# Changes to a nanobody against CO dehydrogenase/acetyl-CoA synthase subunit epsilon

The target is subunit epsilon of the CO dehydrogenase/acetyl-CoA synthase complex.

Target sequence: MGSERTCYRAKPSWIGGGCMTRAYQCANVPGPHLGKVGTPATVAAAIKRAKRPVLIVGSELTHLDWALALAEGQGIPVVATAHVAGVMIEKGVNPDRVLGVIEITNLLKSPEWKGIRGEGQHDLAIFVDVLYYMEAQMLSTLKHFAPHIKTISLTRGHQPNANLSLPNLSEKKMGEFLAEVMEAV

Starting nanobody, numbered sequentially along the chain: QVQLVETGGGSVQAGDSLTLSCAASERIENFFMMGWYRQVPGKEREPVAALFMANGITNYADSVEGRFTISRDNAKNTMYLRMSSLKPEDTAVYYCAAELLSPDGDSYEYWGQGTQVTVSS

Here is the predicted structure of the unmutated complex.
């Protein structure tokens, strides 16, 4: 098994080189695996299978109403950042916890943590409206340090470090995707 | 083609310190994340430490937190793992890893060939 050639950039100002890309597979030892692009059906199925899901809502606020409807309908606890928490409260909804992204990530890493509502460590973390770079760091940390948790990224840009992620979508297609997920849960 | 080369492994006594180096063939600030993993024969490879290059955030496995420190020198294209208060349980092959995250949402992972660390009681 040999290494595979790729063309890539990882810095914020990266301009694509136009090469075929795929995850590098280590020649001698296994490495972390890439996430999978989900469909509305596979995302909904993953949400329904979870015993202790948690919803993490970030500050982009594009799909907040959808996220809150999902949480209410499925009984999913909500973690919000401070800015998002203020908006939720104005809508008459209290988040279960207000935490920074580093704080919630550290809690999810610890298998001994008792969960947002005391239900035990979560088995699924669902990300909505988290800024792309910040979400990518959270997902990378969880992929490497928290094998007990599956992750779903419901962010318009593809997140390879999530277990399930969306393809790169326009805002219109994102709305359609999310509507289909809601119908299938 | 990204290459990562680990150096600095060796045999030491419990309580000693040791610093591993990972030299990269490309500028390390271009990676999304660099980190260290370790593997004991017959067991799965486990994460030890990670460093996110843009903002310097670090993560450590519970078993090494407070004893190990990940750091970097961008000018030398080198990442380090300073290991203090070493225990026999730290004996393993240590691997350097790097992750690139493309704007298209693809992730590429690179691994070194490993360096042995042996800690005697």
């Amino acid at each position: 098994m040999g290494s595979e050639r790729t063309c890539y950039r990882a810095k914020p100002s990266w301009i694509g080189g136009g090469c075929m890309t795929r995850a590098y597979q280590c020649a001698n030892v296994p490495g972390p695996h890439l996430g999978k692009v989900g469909t509305p059906a596979t995302v909904a199925a993953a949400i329904k299978r979870a015993k202790r899901p948690v919803l993490i809502v970030g500050s982009e606020l594009t799909h907040l109403d959808w996220a809150l409807a999902l949480a209410e309908g499925q009984g999913i606890p909500v973690v919000a950042t401070a800015h998002v928490a203020g908006v939720m409260i104005e809508k008459g909804v209290n988040p279960d916890r207000v935490l920074g992204v580093i704080e919630i990530t550290n809690l999810l890493k610890s298998p001994e943590w008792k969960g947002i509502r005391g239900e035990g460590q979560h088995d699924l973390a669902i990300f909505v409206d988290v800024l792309y770079y910040m979400e990518a760091q959270m997902l990378s940390t969880l992929k490497h340090f928290a094998p007990h948790i599956k992750t779903i990224s419901l962010t318009r840009g593809h997140q390879p470090n999530a277990n399930l992620s969306l393809p790169n979508l326009s805002e219109k297609k994102m709305g359609e995707f999310l509507a289909e997920v809601m119908e299938a849960v | 083609q990204v290459q990562l080369v680990e150096t600095g492994g060796g045999s030491v006594q419990a309580g000693d310190s040791l610093t591993l180096s990972c030299a990269a063939s490309e500028r390390i600030e271009n990676f999304f994340m660099m980190g260290w993993y370790r593997q004991v024969p017959g067991k799965e490879r486990e994460p030890v430490a990670a460093l996110f290059m843009a903002n310097g955030i670090t993560n450590y496995a519970d078993s090494v937190e407070g004893r190990f420190t990940i750091s970097r020198d961008n000018a030398k294209n080198t990442m380090y793992l300073r290991m203090s208060s070493l225990k026999p349980e730290d004996t393993a092959v240590y691997y350097c890893a790097a992750e690139l995250l493309s704007p298209d949402g693809d992730s590429y992972e690179y691994w070194g060939q490993g360096t042995q660390v042996t800690v005697s009681s």

Nothing was measured in the lab, so every structure and outcome here is a computed prediction.

## F32Y

The CDR1 change F32Y ranked far worse than the starting design. The binder's F32 had rested against the target's helical residues A136, Q137 and S140, whereas the tyrosine variant could not be placed reliably on the target. Tyrosine adds only a hydroxyl, which suggests that the site lacked either room or a hydrogen-bonding partner for it.

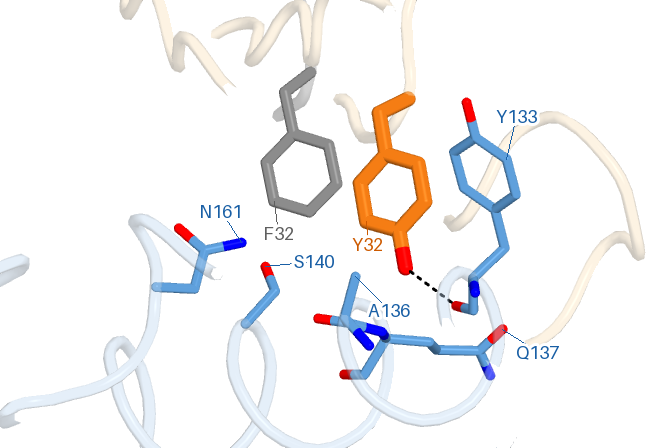
F32Y near target Y133, A136, Q137, S140 and N161, with the old side chain gray, the new one orange and target residues blue. The close-ups each come from a single predicted structure, whose polar contacts are dashed; the text counts only contacts that most of the models share.

## F52L

The calculation strongly disfavored F52L, in CDR2. The parent's F52 lay against target Q137 and S140, and leucine left the binding mode uncertain. Although also hydrophobic, leucine is smaller and branched, so it probably could not cover the helix as a flat ring did.

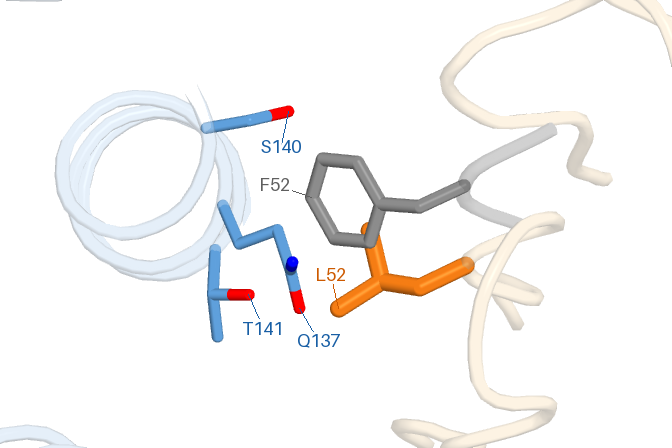
F52L with target Q137, S140 and T141.

## N30R+N59K

N30R+N59K was expected to reduce affinity. Binder position 30, in CDR1, made no lasting contact as either residue. In CDR2, N59 had hydrogen-bonded to target K109 and T141 and touched F145. Lysine lay against T141 and F145 but bonded to target N106 instead.

The binder moved, its D62 and D106 formed salt bridges with target K109 and R22 respectively, and its Y108 left target Y8. A positive charge near target K109 may have been unfavorable, but neither change was tested alone.

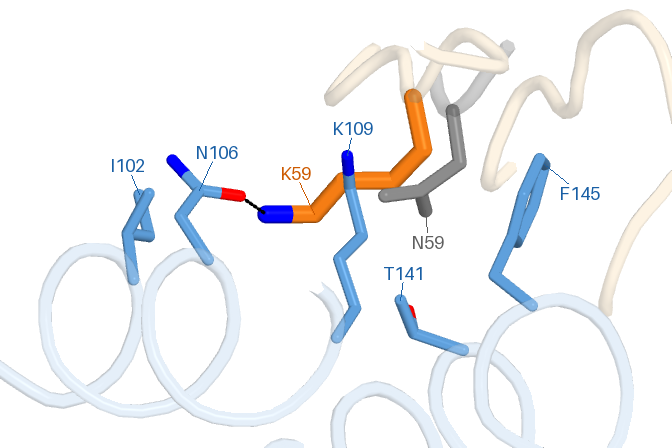
N59K among target I102, N106, K109, T141 and F145.

## M53L+D106E

M53L+D106E ranked far better and became the parent. Neither methionine nor leucine at CDR2 position 53 held a steady contact with the target. In CDR3, D106 had grazed target P160, while the longer glutamate brushed target P32 and L34. The binder settled differently, and its E99 lost a hydrogen bond to target S140.

These contacts did not explain so large a gain. An indirect effect on loop shape was possible, and the credit belongs to the pair.

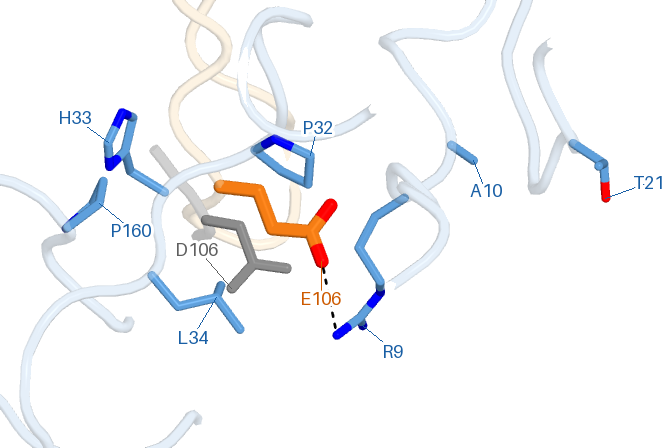
D106E with target R9, A10, T21, P32, H33, L34 and P160.

## E109F

A large loss of affinity was predicted for E109F, in CDR3. In the new parent, the binder's E109 lay against target H33, hydrogen-bonded to it and formed a salt bridge with target K143. Phenylalanine could form neither bond and met target Y8 and P32 in an altered arrangement. The added hydrophobic contact apparently did not make up for the lost polar pairing.

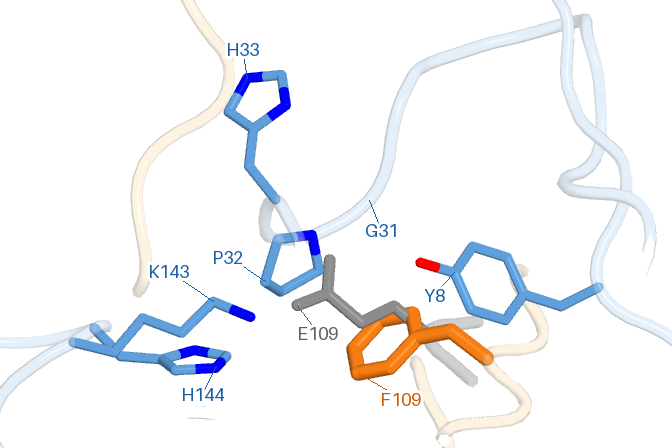
E109F with target Y8, G31, P32, H33, K143 and H144.

## D104Y

The calculation favored the CDR3 change D104Y, which was carried forward alongside M53L+D106E. Both aspartate and tyrosine hydrogen-bonded through their backbone to N168, in a target loop, so no new side-chain contact accounted for the gain. The binder did shift, and removing the negative charge or adding bulk may have helped CDR3 settle against the target.

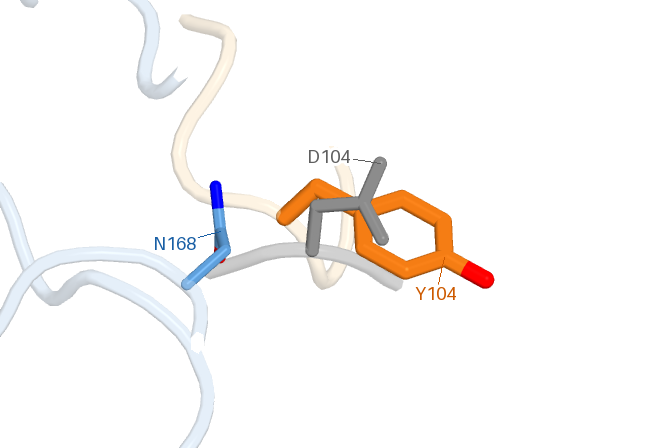
D104Y beside target N168.

## L101N

With L101N, in CDR3, the design ranked far worse. The parent's L101 nestled against target Y132, Y133 and P160 and made a backbone hydrogen bond to Y133. Asparagine kept no stable contact. As the binder moved, its F32 lost target Y133 and its G105 lost a backbone bond to target Y132.

Binder M33 gained contact with target H144, and binder E99 bonded to target S140 and K143, without rescuing the variant. A polar amide was probably a poor match for a patch of tyrosine and proline rings.

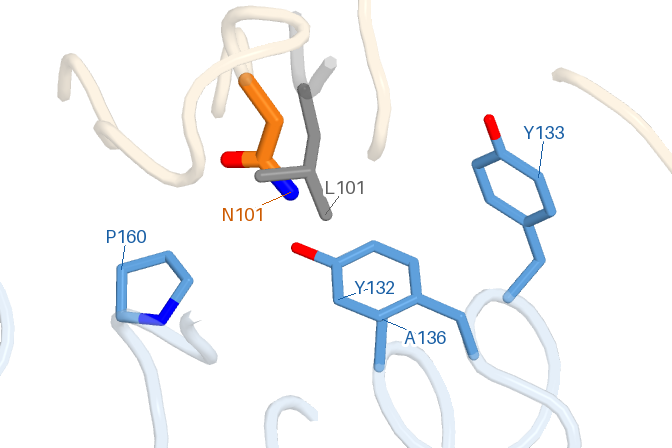
L101N with target Y132, Y133, A136 and P160.

## N59T

N59T left the ranking essentially unchanged, and the parent was kept. Like asparagine, threonine at this CDR2 position sat against target T141 and F145, but its hydrogen bond went to target K109 rather than T141. With the binder repositioned, the backbone of its Y60 also bonded to target K109. Either small, neutral polar residue seemed to suit the site.

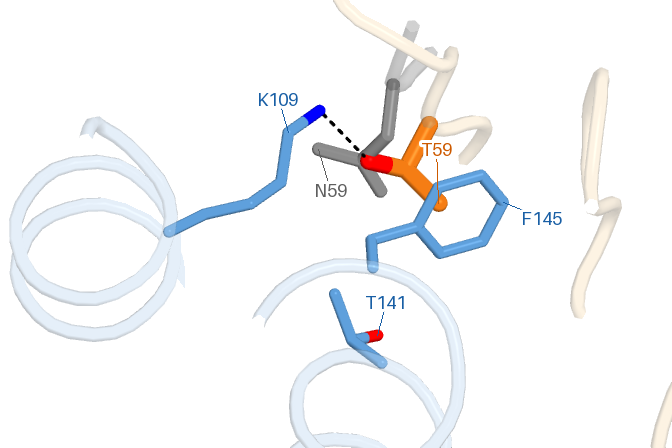
N59T with target K109, T141 and F145.

## N55T+L101M

The pair N55T+L101M was disfavored. In CDR2, threonine preserved N55's hydrogen bond to target Q137 and also leaned against that residue. In CDR3, methionine kept leucine's contact with target P160 and reached A136, but gave up Y132 and Y133.

In the adjusted complex, binder G105 lost its backbone bond to target Y132, while binder E109 gained a salt bridge with target K143. Losing the tyrosines was the likelier cause of the decline, though the two changes were not separated.

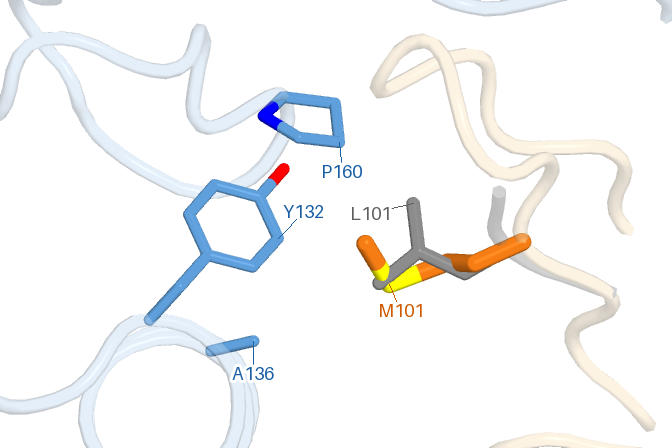
L101M with target Y132, A136 and P160, the old binder laid onto the new pose.

## S102P

S102P, in CDR3, was expected to reduce affinity sharply. Serine had only skimmed target Y132 and Y133, and proline skimmed just Y132. The binder moved, bringing its M33 against target H144. Such small contact differences explained little. Proline restricts the backbone and removes its amide hydrogen, so it may have distorted the loop next to binder L101.

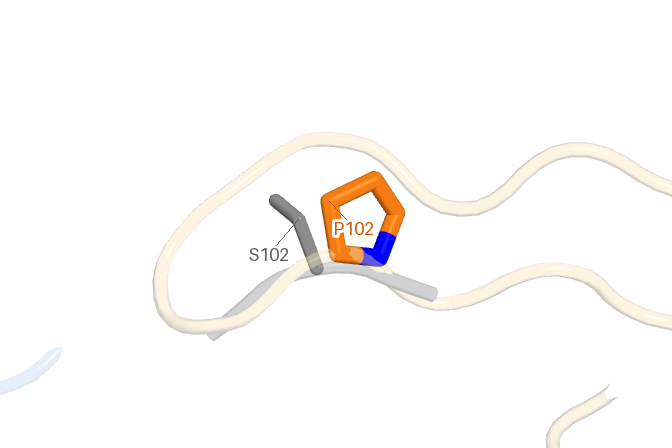
S102P, with the old binder laid onto the new pose and no target residue near enough to draw.

## F52S+Y104G

F52S+Y104G ranked far below the parent. No dependable complex was predicted, so the fate of binder F52's contacts with target Q137 and S140, and of Y104's backbone bond to target N168, could not be read. Glycine may have loosened CDR3, but the earlier result with F52L suggested that losing the CDR2 ring could have been enough.

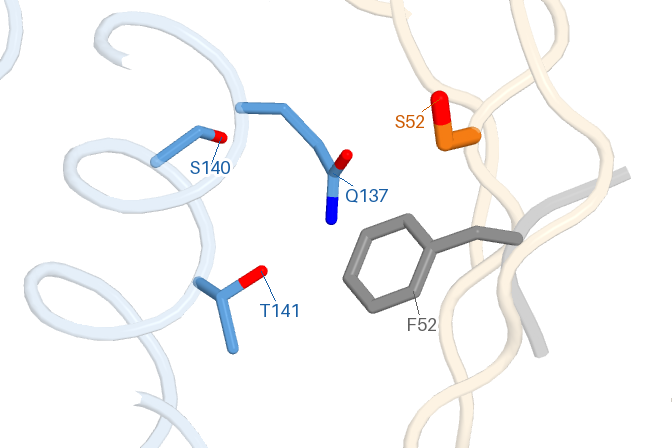
F52S with target Q137, S140 and T141.

## S102K+Y104R

The calculation showed no real preference between S102K+Y104R and the parent, which stayed in place. Lysine at binder position 102 brushed target Y133, where serine had brushed both Y132 and Y133. Arginine at 104 retained the backbone bond to target N168. The binder shifted, and its L101 lost the backbone bond to target Y133.

Unless the changes offset each other, both CDR3 positions tolerated long, positive side chains, and position 104 did not require an aromatic ring.

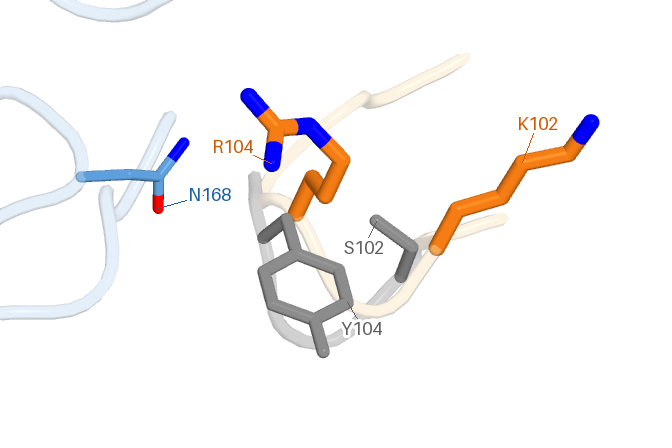
Y104R and S102K with target N168, the old binder laid onto the new pose.

## L101V

Predicted affinity fell steeply with L101V. Where leucine had engaged target Y132, Y133 and P160, valine only grazed P160. The binder rearranged so that its A54 met target Y133 and its S107 met target H33, while its G105 lost the backbone bond to target Y132. Together with the asparagine and methionine variants, this suggested that the patch needed leucine's reach and shape as well as its hydrophobicity.

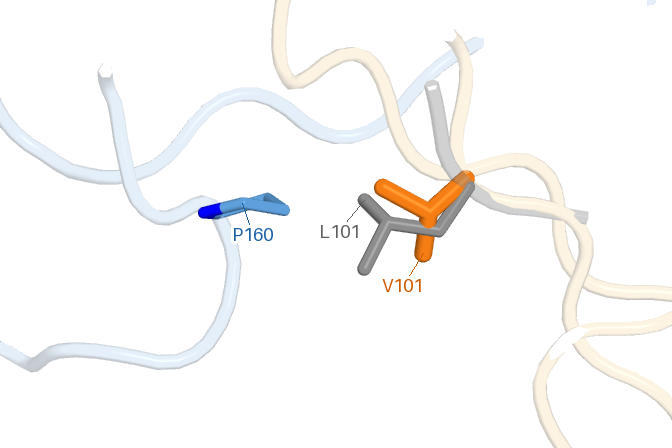
L101V with target P160, the old binder laid onto the new pose.

## F32N+S102D

F32N+S102D was heavily disfavored, and the variant had no trustworthy placement on the target. In the parent, binder F32 covered target Y133, A136, Q137 and S140, while S102 lightly touched target Y132 and Y133. Replacing the CDR1 ring with a small amide plausibly did much of the damage, given the sensitivity seen with F32Y. A cost from the new negative charge in CDR3 could not be excluded.

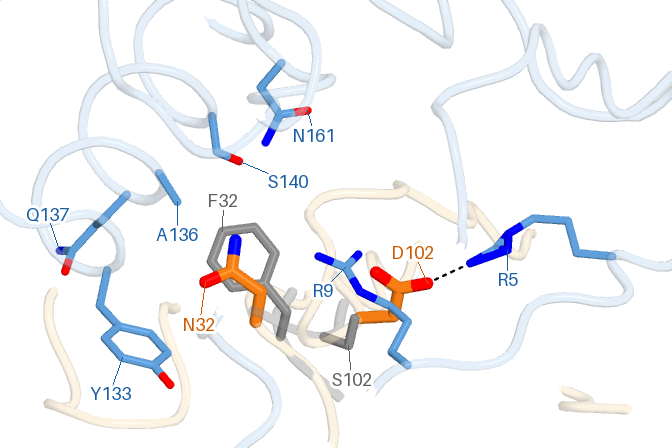
F32N and S102D with target R5, R9, Y133, A136, Q137, S140 and N161.

## Y108I

The CDR3 variant Y108I ranked much worse. Tyrosine had no persistent target contact in this parent, whereas isoleucine reached target P32. The binder moved, and its M33, E106 and E109 gained contacts with target H144, L34 and K143 respectively. However, binder L101 parted from target Y133, and binder Y104 lost its backbone bond to target N168. Y108 may therefore have supported the loop conformation that placed those residues.

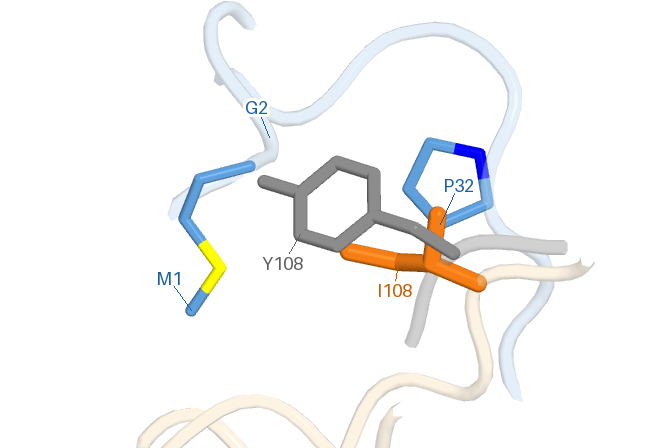
Y108I with target M1, G2 and P32, the old binder laid onto the new pose.

## The final design

The best design was M53L+D104Y+D106E. It ranked far better than the start, and its interface was predicted with confidence.

Final sequence: QVQLVETGGGSVQAGDSLTLSCAASERIENFFMMGWYRQVPGKEREPVAALFLANGITNYADSVEGRFTISRDNAKNTMYLRMSSLKPEDTAVYYCAAELLSPYGESYEYWGQGTQVTVSS

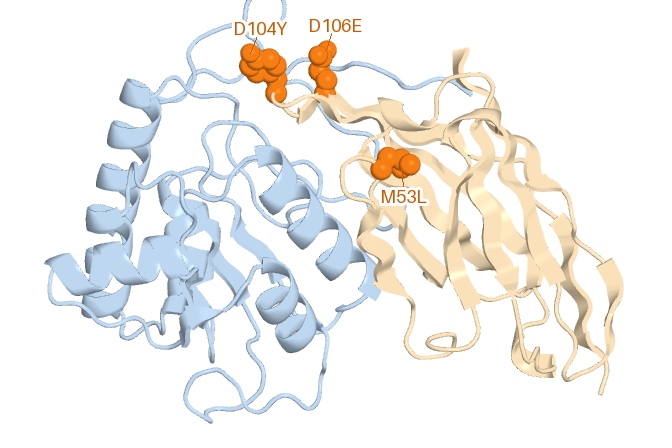
The final complex, with the target pale blue, the binder pale orange and side chains that differ from the start as orange spheres.

## What the predictions favor

The predictions favored phenylalanine at binder positions 32 and 52, covering the target helix around Q137 and S140, and leucine at 101, against target Y132, Y133 and P160. Every variant that replaced one of these ranked lower.

Around this core, neutral polar residues suited CDR2: N55 bonded to target Q137, and asparagine or threonine at 59 lay beside target T141 and F145. Binder Y37, P47 and A50 covered target H144 and F145, binder I57 met target I102, and binder E99 bonded to target N161, though none of these was varied.

In CDR3, the backbones of binder Y104 and G105 bonded to target N168 and Y132. Tyrosine was preferred over aspartate at 104, and E106 was favored jointly with L53 in CDR2. Binder E109, which ended against target N28, V29 and P30, was preferred over phenylalanine.

The calculation argued against proline at 102, isoleucine at 108 and, less certainly, lysine at 59. New peripheral contacts repeatedly accompanied worse rankings, so the predictions favor preserving the two phenylalanines and the seating of L101 over adding contacts at the edge.